Side-chain replacements in a minibinder against a bacterial (2Fe-2S)-binding protein

Target, a bacterial (2Fe-2S)-binding protein: MKSVTLTHTPDPVLVRTESRVLDVLLASKTSVLMACGGKGLCATCHVYVEEGAQNLTPMTPRERLSLKILTNVRPSSRLACQAKVVADGVKVAMPRGRYIVGTADLDALIGRRAEEPVLHPVDGRTLIQAGKIITRSRIEELKFVDVDVAEMHERSLSIHL

Starting binder: GIEEIFEEVIEEVRRKIDEYIEEIRELIKEGIEERELRAFLRMLFIKVLYKALGGNPRRIERVRELYREREDLWLYREVKRRAA

Predicted complex (target, then binder):
């Protein structure tokens, strides 16, 4: 078993050697959207490795390619579905923001200020800045997100479960 | 017009594909499925499109329709041939 620390939870997570960082997030009940089904083709499993990057498997070709187009990429960036744990001491942080998989995710928030940036699930771009009021008009302007998600599902194996 | 915007977006997508061609060759050697490579190309198209149009919904929708009609399958086939 290998220990992984998540910055948003107090206790380390124990996983088998060669487990994906995604499996760590799922075991911790972290809300992780897999817009592409764990294929390394979307932003929703983007994480920052704060410690122990050498204790993860090397970047995969699809991971390297996707990270060239994702938003807010850092030298510490990995895709949780591609990076596998091979030793103790890995520490992982989630990007700041809330991914949505469609504009319906915002309906319950109408009239409230966004507590954190609202993020596009495909490329991680900010759709609504933190502090902005979520209005019906703003949600209508974002209906293109629903089309983007539908088209990714049509072209990939990901099924939103 | 919309045609000019579409052509600019596609040309930028093609420039990015040229920049990434060695990584794409690795994916093809590893046996990437057609659906997966098309998903990547759509991801790239989406990134370029929104950078170019800043979220204008009418223009985005029309350019997206042209991409589906003209380039979605054709671009995949072109990339596959170049990476062979």
């Amino acid at each position: 078993m290998k220990s992984v620390t998540l910055t948003h939870t107090p206790d380390p997570v124990l996983v088998r050697t060669e487990s994906r960082v995604l499996d760590v997030l799922l075991a911790s009940k972290t809300s992780v959207l897999m817009a592409c089904g764990g294929k390394g083709l979307c932003a929703t499993c983007h994480v920052y490795v704060e410690e122990g990057a050498q204790n993860l498997t090397p970047m995969t070709p699809r991971e390297r390619l996707s990270l060239k187009i994702l938003t807010n990429v850092r030298p510490s960036s990995r895709l949780a579905c591609q990076a596998k744990v091979v030793a103790d001491g890995v520490k992982v942080a989630m990007p700041r923001g809330r991914y949505i998989v469609g504009t319906a995710d915002l309906d319950a928030l109408i009239g409230r200020r966004a507590e954190e940036p609202v993020l596009h699930p495909v490329d991680g771009r900010t759709l609504i800045q933190a502090g902005k009021i979520i209005t019906r008009s703003r949600i209508e302007e974002l209906k293109f997100v629903d089309v983007d998600v539908a088209e990714m599902h049509e072209r990939s194996l990901s099924i939103h479960l | 017009g919309i045609e000019e915007i579409f052509e600019e977006v596609i040309e930028e997508v093609r420039r990015k594909i040229d920049e990434y061609i060695e990584e794409i060759r690795e994916l093809i050697k590893e046996g990437i499925e057609e659906r997966e490579l098309r998903a990547f190309l759509r991801m790239l198209f989406i990134k370029v499109l929104y950078k170019a149009l800043g979220g204008n919904p009418r223009r985005i929708e029309r350019v997206r329709e042209l991409y589906r009609e003209r380039e979605d399958l054709w671009l995949y086939r072109e990339v596959k041939r170049r990476a062979a």

All structures and effects described here came from computational prediction, not measurement, and real binding may differ.

Trial 1. The replacement R64F was made in helix 3 of the binder, where the arginine had rested against target V147 and formed salt bridges with target D148 and E151. It was predicted to weaken binding, so the starting sequence remained the working design. The phenylalanine lay against target E151 but could not pair with either carboxylate, which suggested that this acidic patch prefers a positive charge.

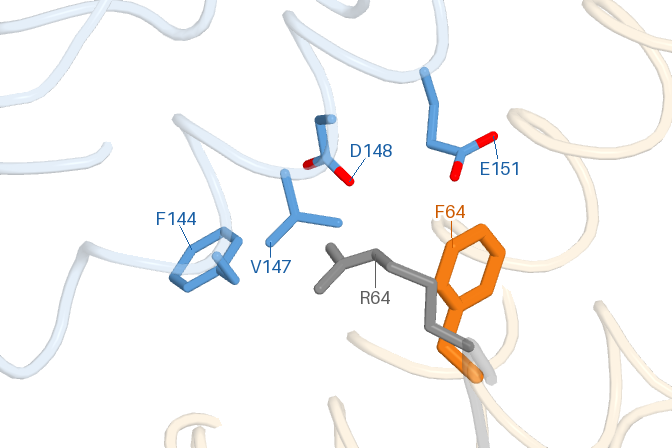
R64F with target F144, V147, D148 and E151; in close-ups the old side chain is gray, the new one orange and target residues blue. Here and below, any dashes link polar atoms that lie close in one sampled model; the text follows the consensus of the predictions, so the two can differ.

Trial 2. L27D in helix 1 was combined with E36Q and K47A in helix 2. Binder L27 had contacted target P61, R62 and L65, binder E36 had paired with target K39 and R62, and binder K47 had hydrogen-bonded to target T71 and the I69 backbone. The predicted effect was negative, and the set was dropped. The new aspartate paired with target R62, but the glutamine and alanine made little contact, and the binder shifted position. Lost nonpolar and polar contacts may both have contributed.

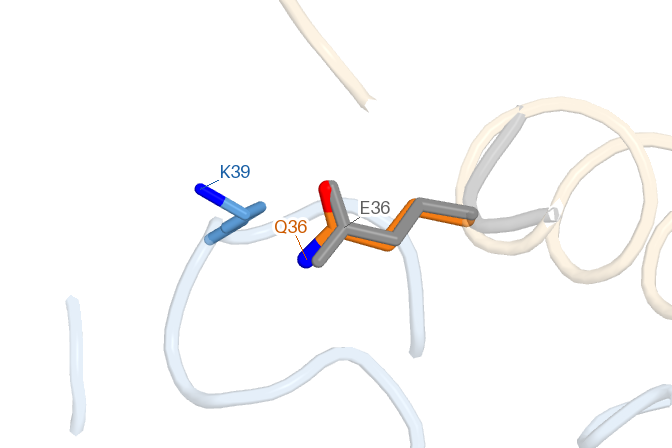
E36Q near target K39, with the old binder superimposed on the new pose.

Trial 3. K47M and D72K replaced the lysine bonded to target I69 and T71 and a helix 3 aspartate paired with target R155. This variant was predicted to bind more weakly and was not kept. The methionine contacted target D123 instead, and the new lysine found no consistent partner. Removing a hydrogen-bond donor or reversing a complementary charge could each explain the result.

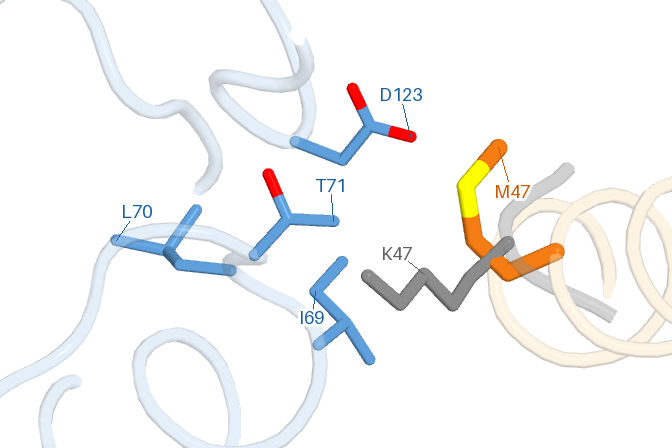
K47M with target I69, L70, T71 and D123.

Trial 4. E36N alone altered the glutamate that had formed salt bridges with target K39 and R62. It was predicted to impair binding, and the glutamate stayed. The asparagine touched target I159 instead, and helix 1 lost contacts with target P61, L65 and K68. An acidic side chain here probably helped seat the binder against the basic part of the site.

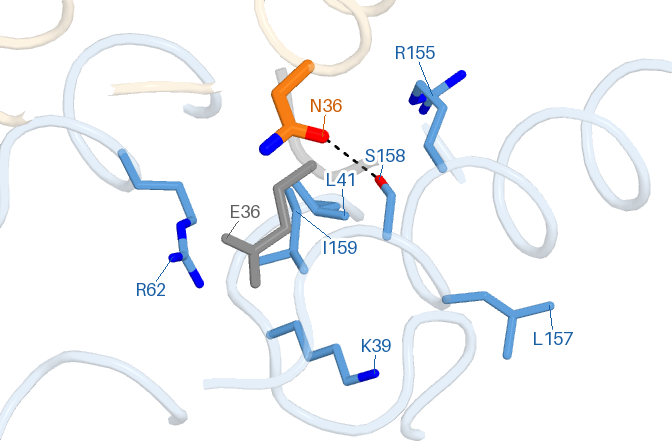
E36N with target residues including K39, R62 and I159.

Trial 5. Y20A, R64P and D72Y were made together. The helix 1 tyrosine had covered target L65, K68 and I69, the arginine had paired with target D148 and E151, and the aspartate with target R155. Binding was predicted to weaken, and none was retained. The alanine reached only target K68, the proline grazed target V147, and the new tyrosine had no stable contact. Reduced packing, missing salt bridges and proline's tendency to disrupt helices were all plausible causes.

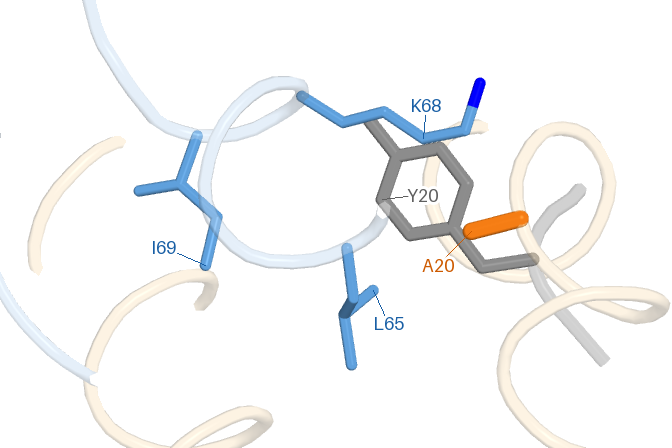
Y20A with target L65, K68 and I69.

Trial 6. R42F changed a helix 2 arginine that had formed a salt bridge with target E151 and lain near target R155. The replacement was predicted to strengthen binding and entered the working design. The ring settled against target D148, E151, M152 and R155, while binder R35 and R68 gained polar contacts with target E154. Broader packing and relief of repulsion from target R155 probably outweighed the lost salt bridge.

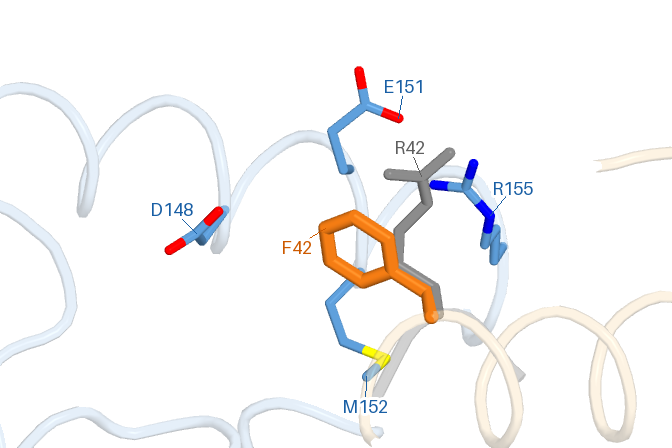
R42F with target D148, E151, M152 and R155.

Trial 7. Y50I replaced a helix 2 tyrosine that had contacted target R125, F144 and D148 and hydrogen-bonded to the last of these. The predicted effect was negative, so the tyrosine was kept. Isoleucine touched only target R125. It apparently gave up the contacts with target F144 and D148 without supplying a polar interaction in return.

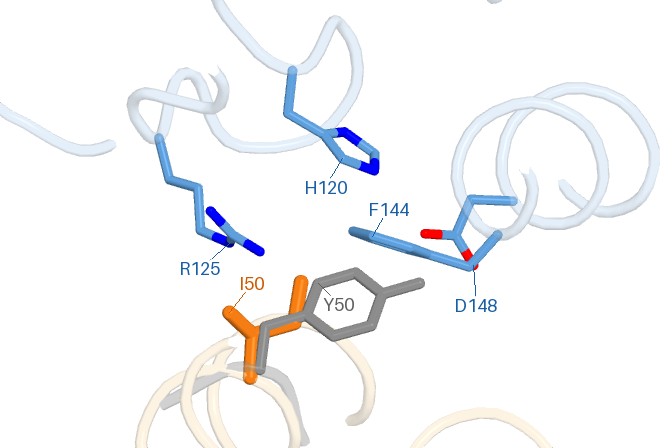
Y50I with target H120, R125, F144 and D148.

Trial 8. E26Y in helix 1 accompanied G55T in a loop. The glutamate had touched target P61 and paired with target R64, whereas the glycine had only brushed target E141. The pair was predicted to impair binding and was discarded. The tyrosine still met target P61, and the threonine scarcely reached target R125. Loss of the salt bridge was a likely cost, although replacing a flexible glycine may also have strained the loop.

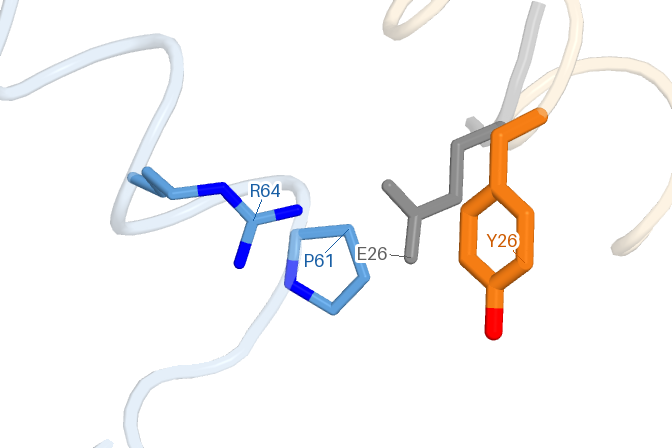
E26Y with target P61 and R64.

Trial 9. E26H and M43Q altered the same glutamate and a helix 2 methionine that had sat among target L41, S66, I69 and V122. The resulting binder was predicted to bind more weakly, leaving the working design unchanged. The histidine had no lasting contact, while the glutamine hydrogen-bonded to target S66 and the backbones of target L41 and V122. These bonds may not have repaid the cost of burying an amide, or the lost pairing with target R64 may have dominated.

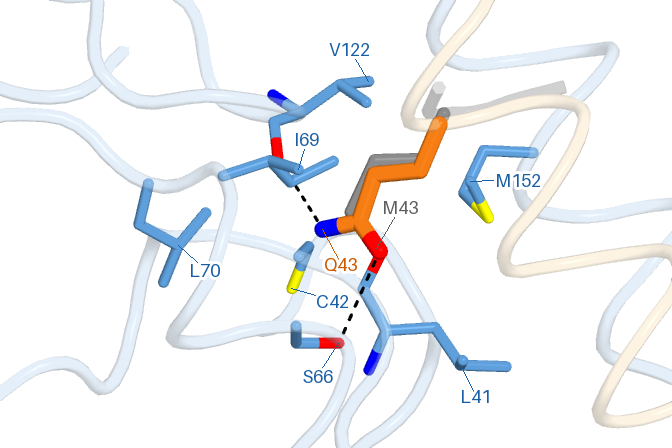
M43Q with target residues including L41, S66, I69, V122 and M152.

Trial 10. E30Q, L44F and R64Y spanned all three helices. The glutamate had touched target P61 and the leucine target I69, while the arginine had contacted target V147 and paired with target D148. Together they were predicted to weaken binding and were set aside. Each new residue kept those neighbors, but the tyrosine offered target D148 a hydrogen bond in place of a salt bridge. This fitted a preference for positive charge at binder position 64, without isolating it.

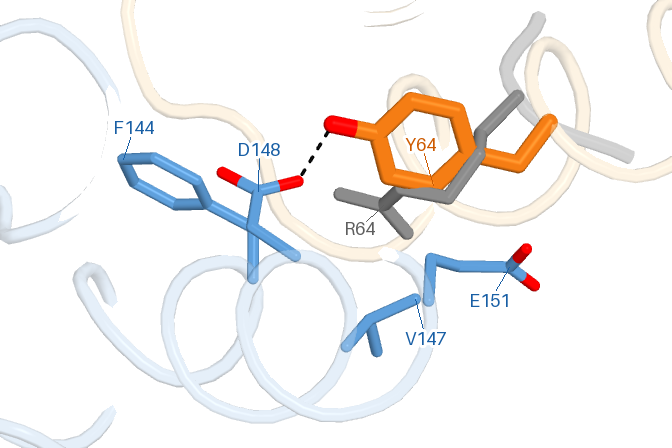
R64Y with target F144, V147, D148 and E151.

Trial 11. Y20N replaced the tyrosine lying against target L65 and K68. Its predicted effect was negative, and it was not carried forward. The asparagine still touched target L65 and hydrogen-bonded to target K68, but binder E23 no longer rested against that lysine. A large ring probably covered the nonpolar parts of these side chains better than a small residue could.

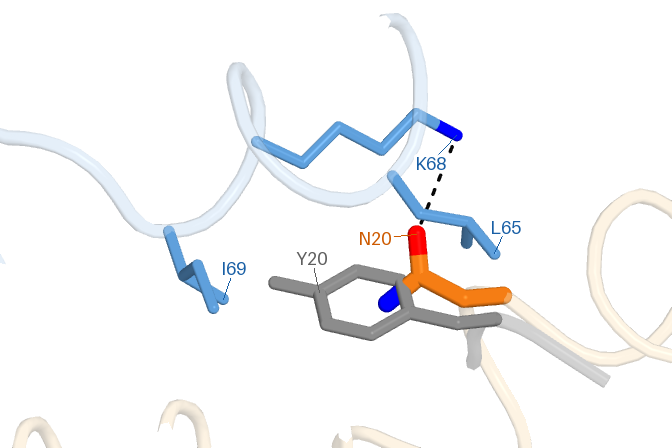
Y20N with target L65, K68 and I69.

Trial 12. R35N and Y50D were both in helix 2. The arginine had hydrogen-bonded to target S158 and the E154 backbone, and the tyrosine had engaged target R125, F144 and D148. Predicted binding was essentially unchanged, and the working design stayed as it was. The asparagine bonded to target S158 and touched target I159. The aspartate kept contact with target F144 and formed a salt bridge with target R125, perhaps offsetting repulsion from nearby target D148. The two replacements could also have compensated for each other.

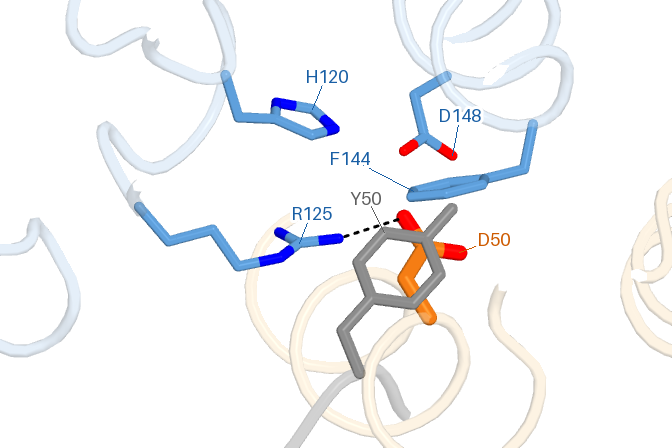
Y50D with target H120, R125, F144 and D148.

Trial 13. A39K, F42R and Y50S were combined in helix 2. The alanine had faced target M152, R155 and S156, the phenylalanine target D148, E151, M152 and R155, and the tyrosine target R125, F144 and D148. The combination was predicted to impair binding and was dropped. The lysine bonded to the target M152 backbone, but the arginine touched only target E154, and the serine made just a hydrogen bond to target R125. Losing both aromatic rings probably cost more than these polar contacts returned.

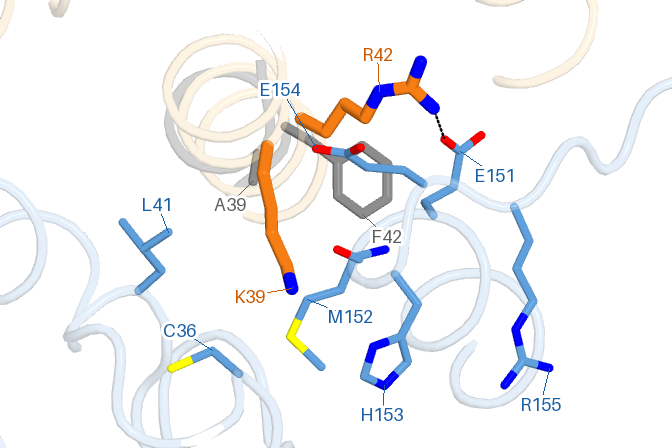
A39K and F42R with target residues including E151, M152, E154 and R155.

Trial 14. F40R in helix 2 was made with I60R and E71K in helix 3. The phenylalanine had contacted target L65 and I69, the isoleucine had touched target F144, and the glutamate had lacked a regular partner. This variant was predicted to bind more tightly and became the working design. Binder R40 hydrogen-bonded to target S66 and the backbones of target K39 and G40, and lay along target L41, R62 and L65. Binder R60 still touched target F144, and binder K71 remained unengaged. The new hydrogen bonds were the likeliest benefit, despite the nearby positive charge of target R62, but F40R was never tested alone.

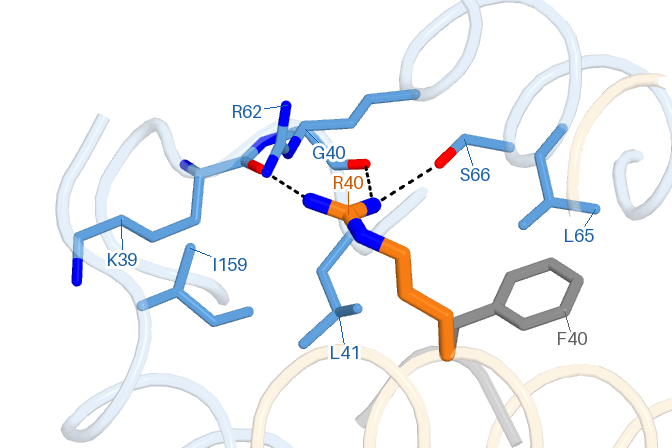
F40R with target residues including K39, G40, L41, R62, L65 and S66.

Trial 15. I46L and D72E changed a helix 2 isoleucine in marginal contact with target D148 and the aspartate paired with target R155. They were predicted to improve binding, and both were kept. The leucine remained marginal and the glutamate preserved the salt bridge, while some contacts elsewhere disappeared. The contacts did not explain the gain.

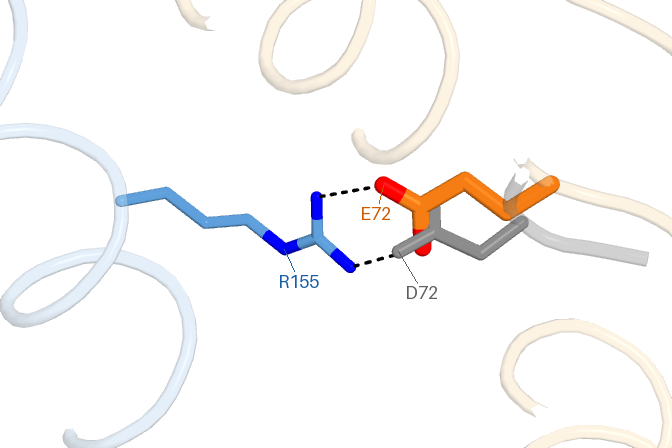
D72E with target R155.

The best design carried F40R, R42F, I46L, I60R, E71K and D72E. Its interface was modelled with confidence, and it was predicted to bind far more tightly than the starting binder.

Final binder: GIEEIFEEVIEEVRRKIDEYIEEIRELIKEGIEERELRARLFMLFLKVLYKALGGNPRRRERVRELYRERKELWLYREVKRRAA

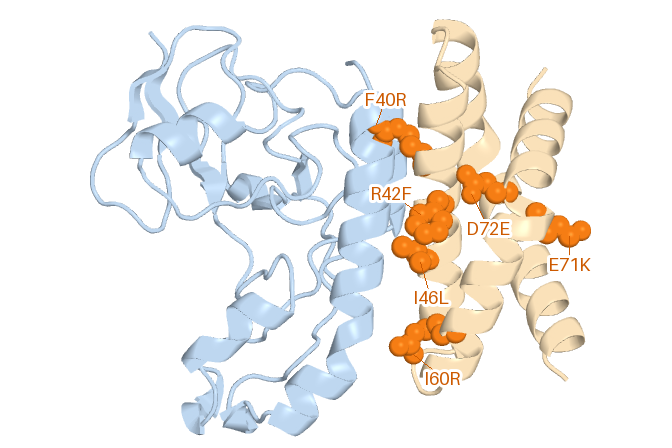
The final complex, with the target pale blue, the binder pale orange and side chains that differ from the start as orange spheres.

Overall, the predictions favored aromatic packing flanked by complementary charges. Single replacements supported phenylalanine at binder position 42, against target E151 and R155, and tyrosine at position 20, against target L65 and K68. They also supported tyrosine at position 50, against target R125, F144 and D148, although aspartate was tolerated there alongside R35N. Among charged residues, the clearest preferences were glutamate at binder position 36, facing target R62, and arginine at position 64, facing target D148 and E151.

Combined replacements gave less direct support for arginine at binder position 40 and lysine at 47, both bonded to the target backbone, and for methionine at 43. They likewise pointed to acidic residues at binder positions 26 and 72, opposite target R64 and R155 respectively. The predictions generally disfavored shrinking the interface aromatics or removing well-matched charges, and extra hydrogen bonds did not guarantee a gain. Trading a salt bridge for a ring was favored only at binder position 42, where the original arginine also faced a like charge.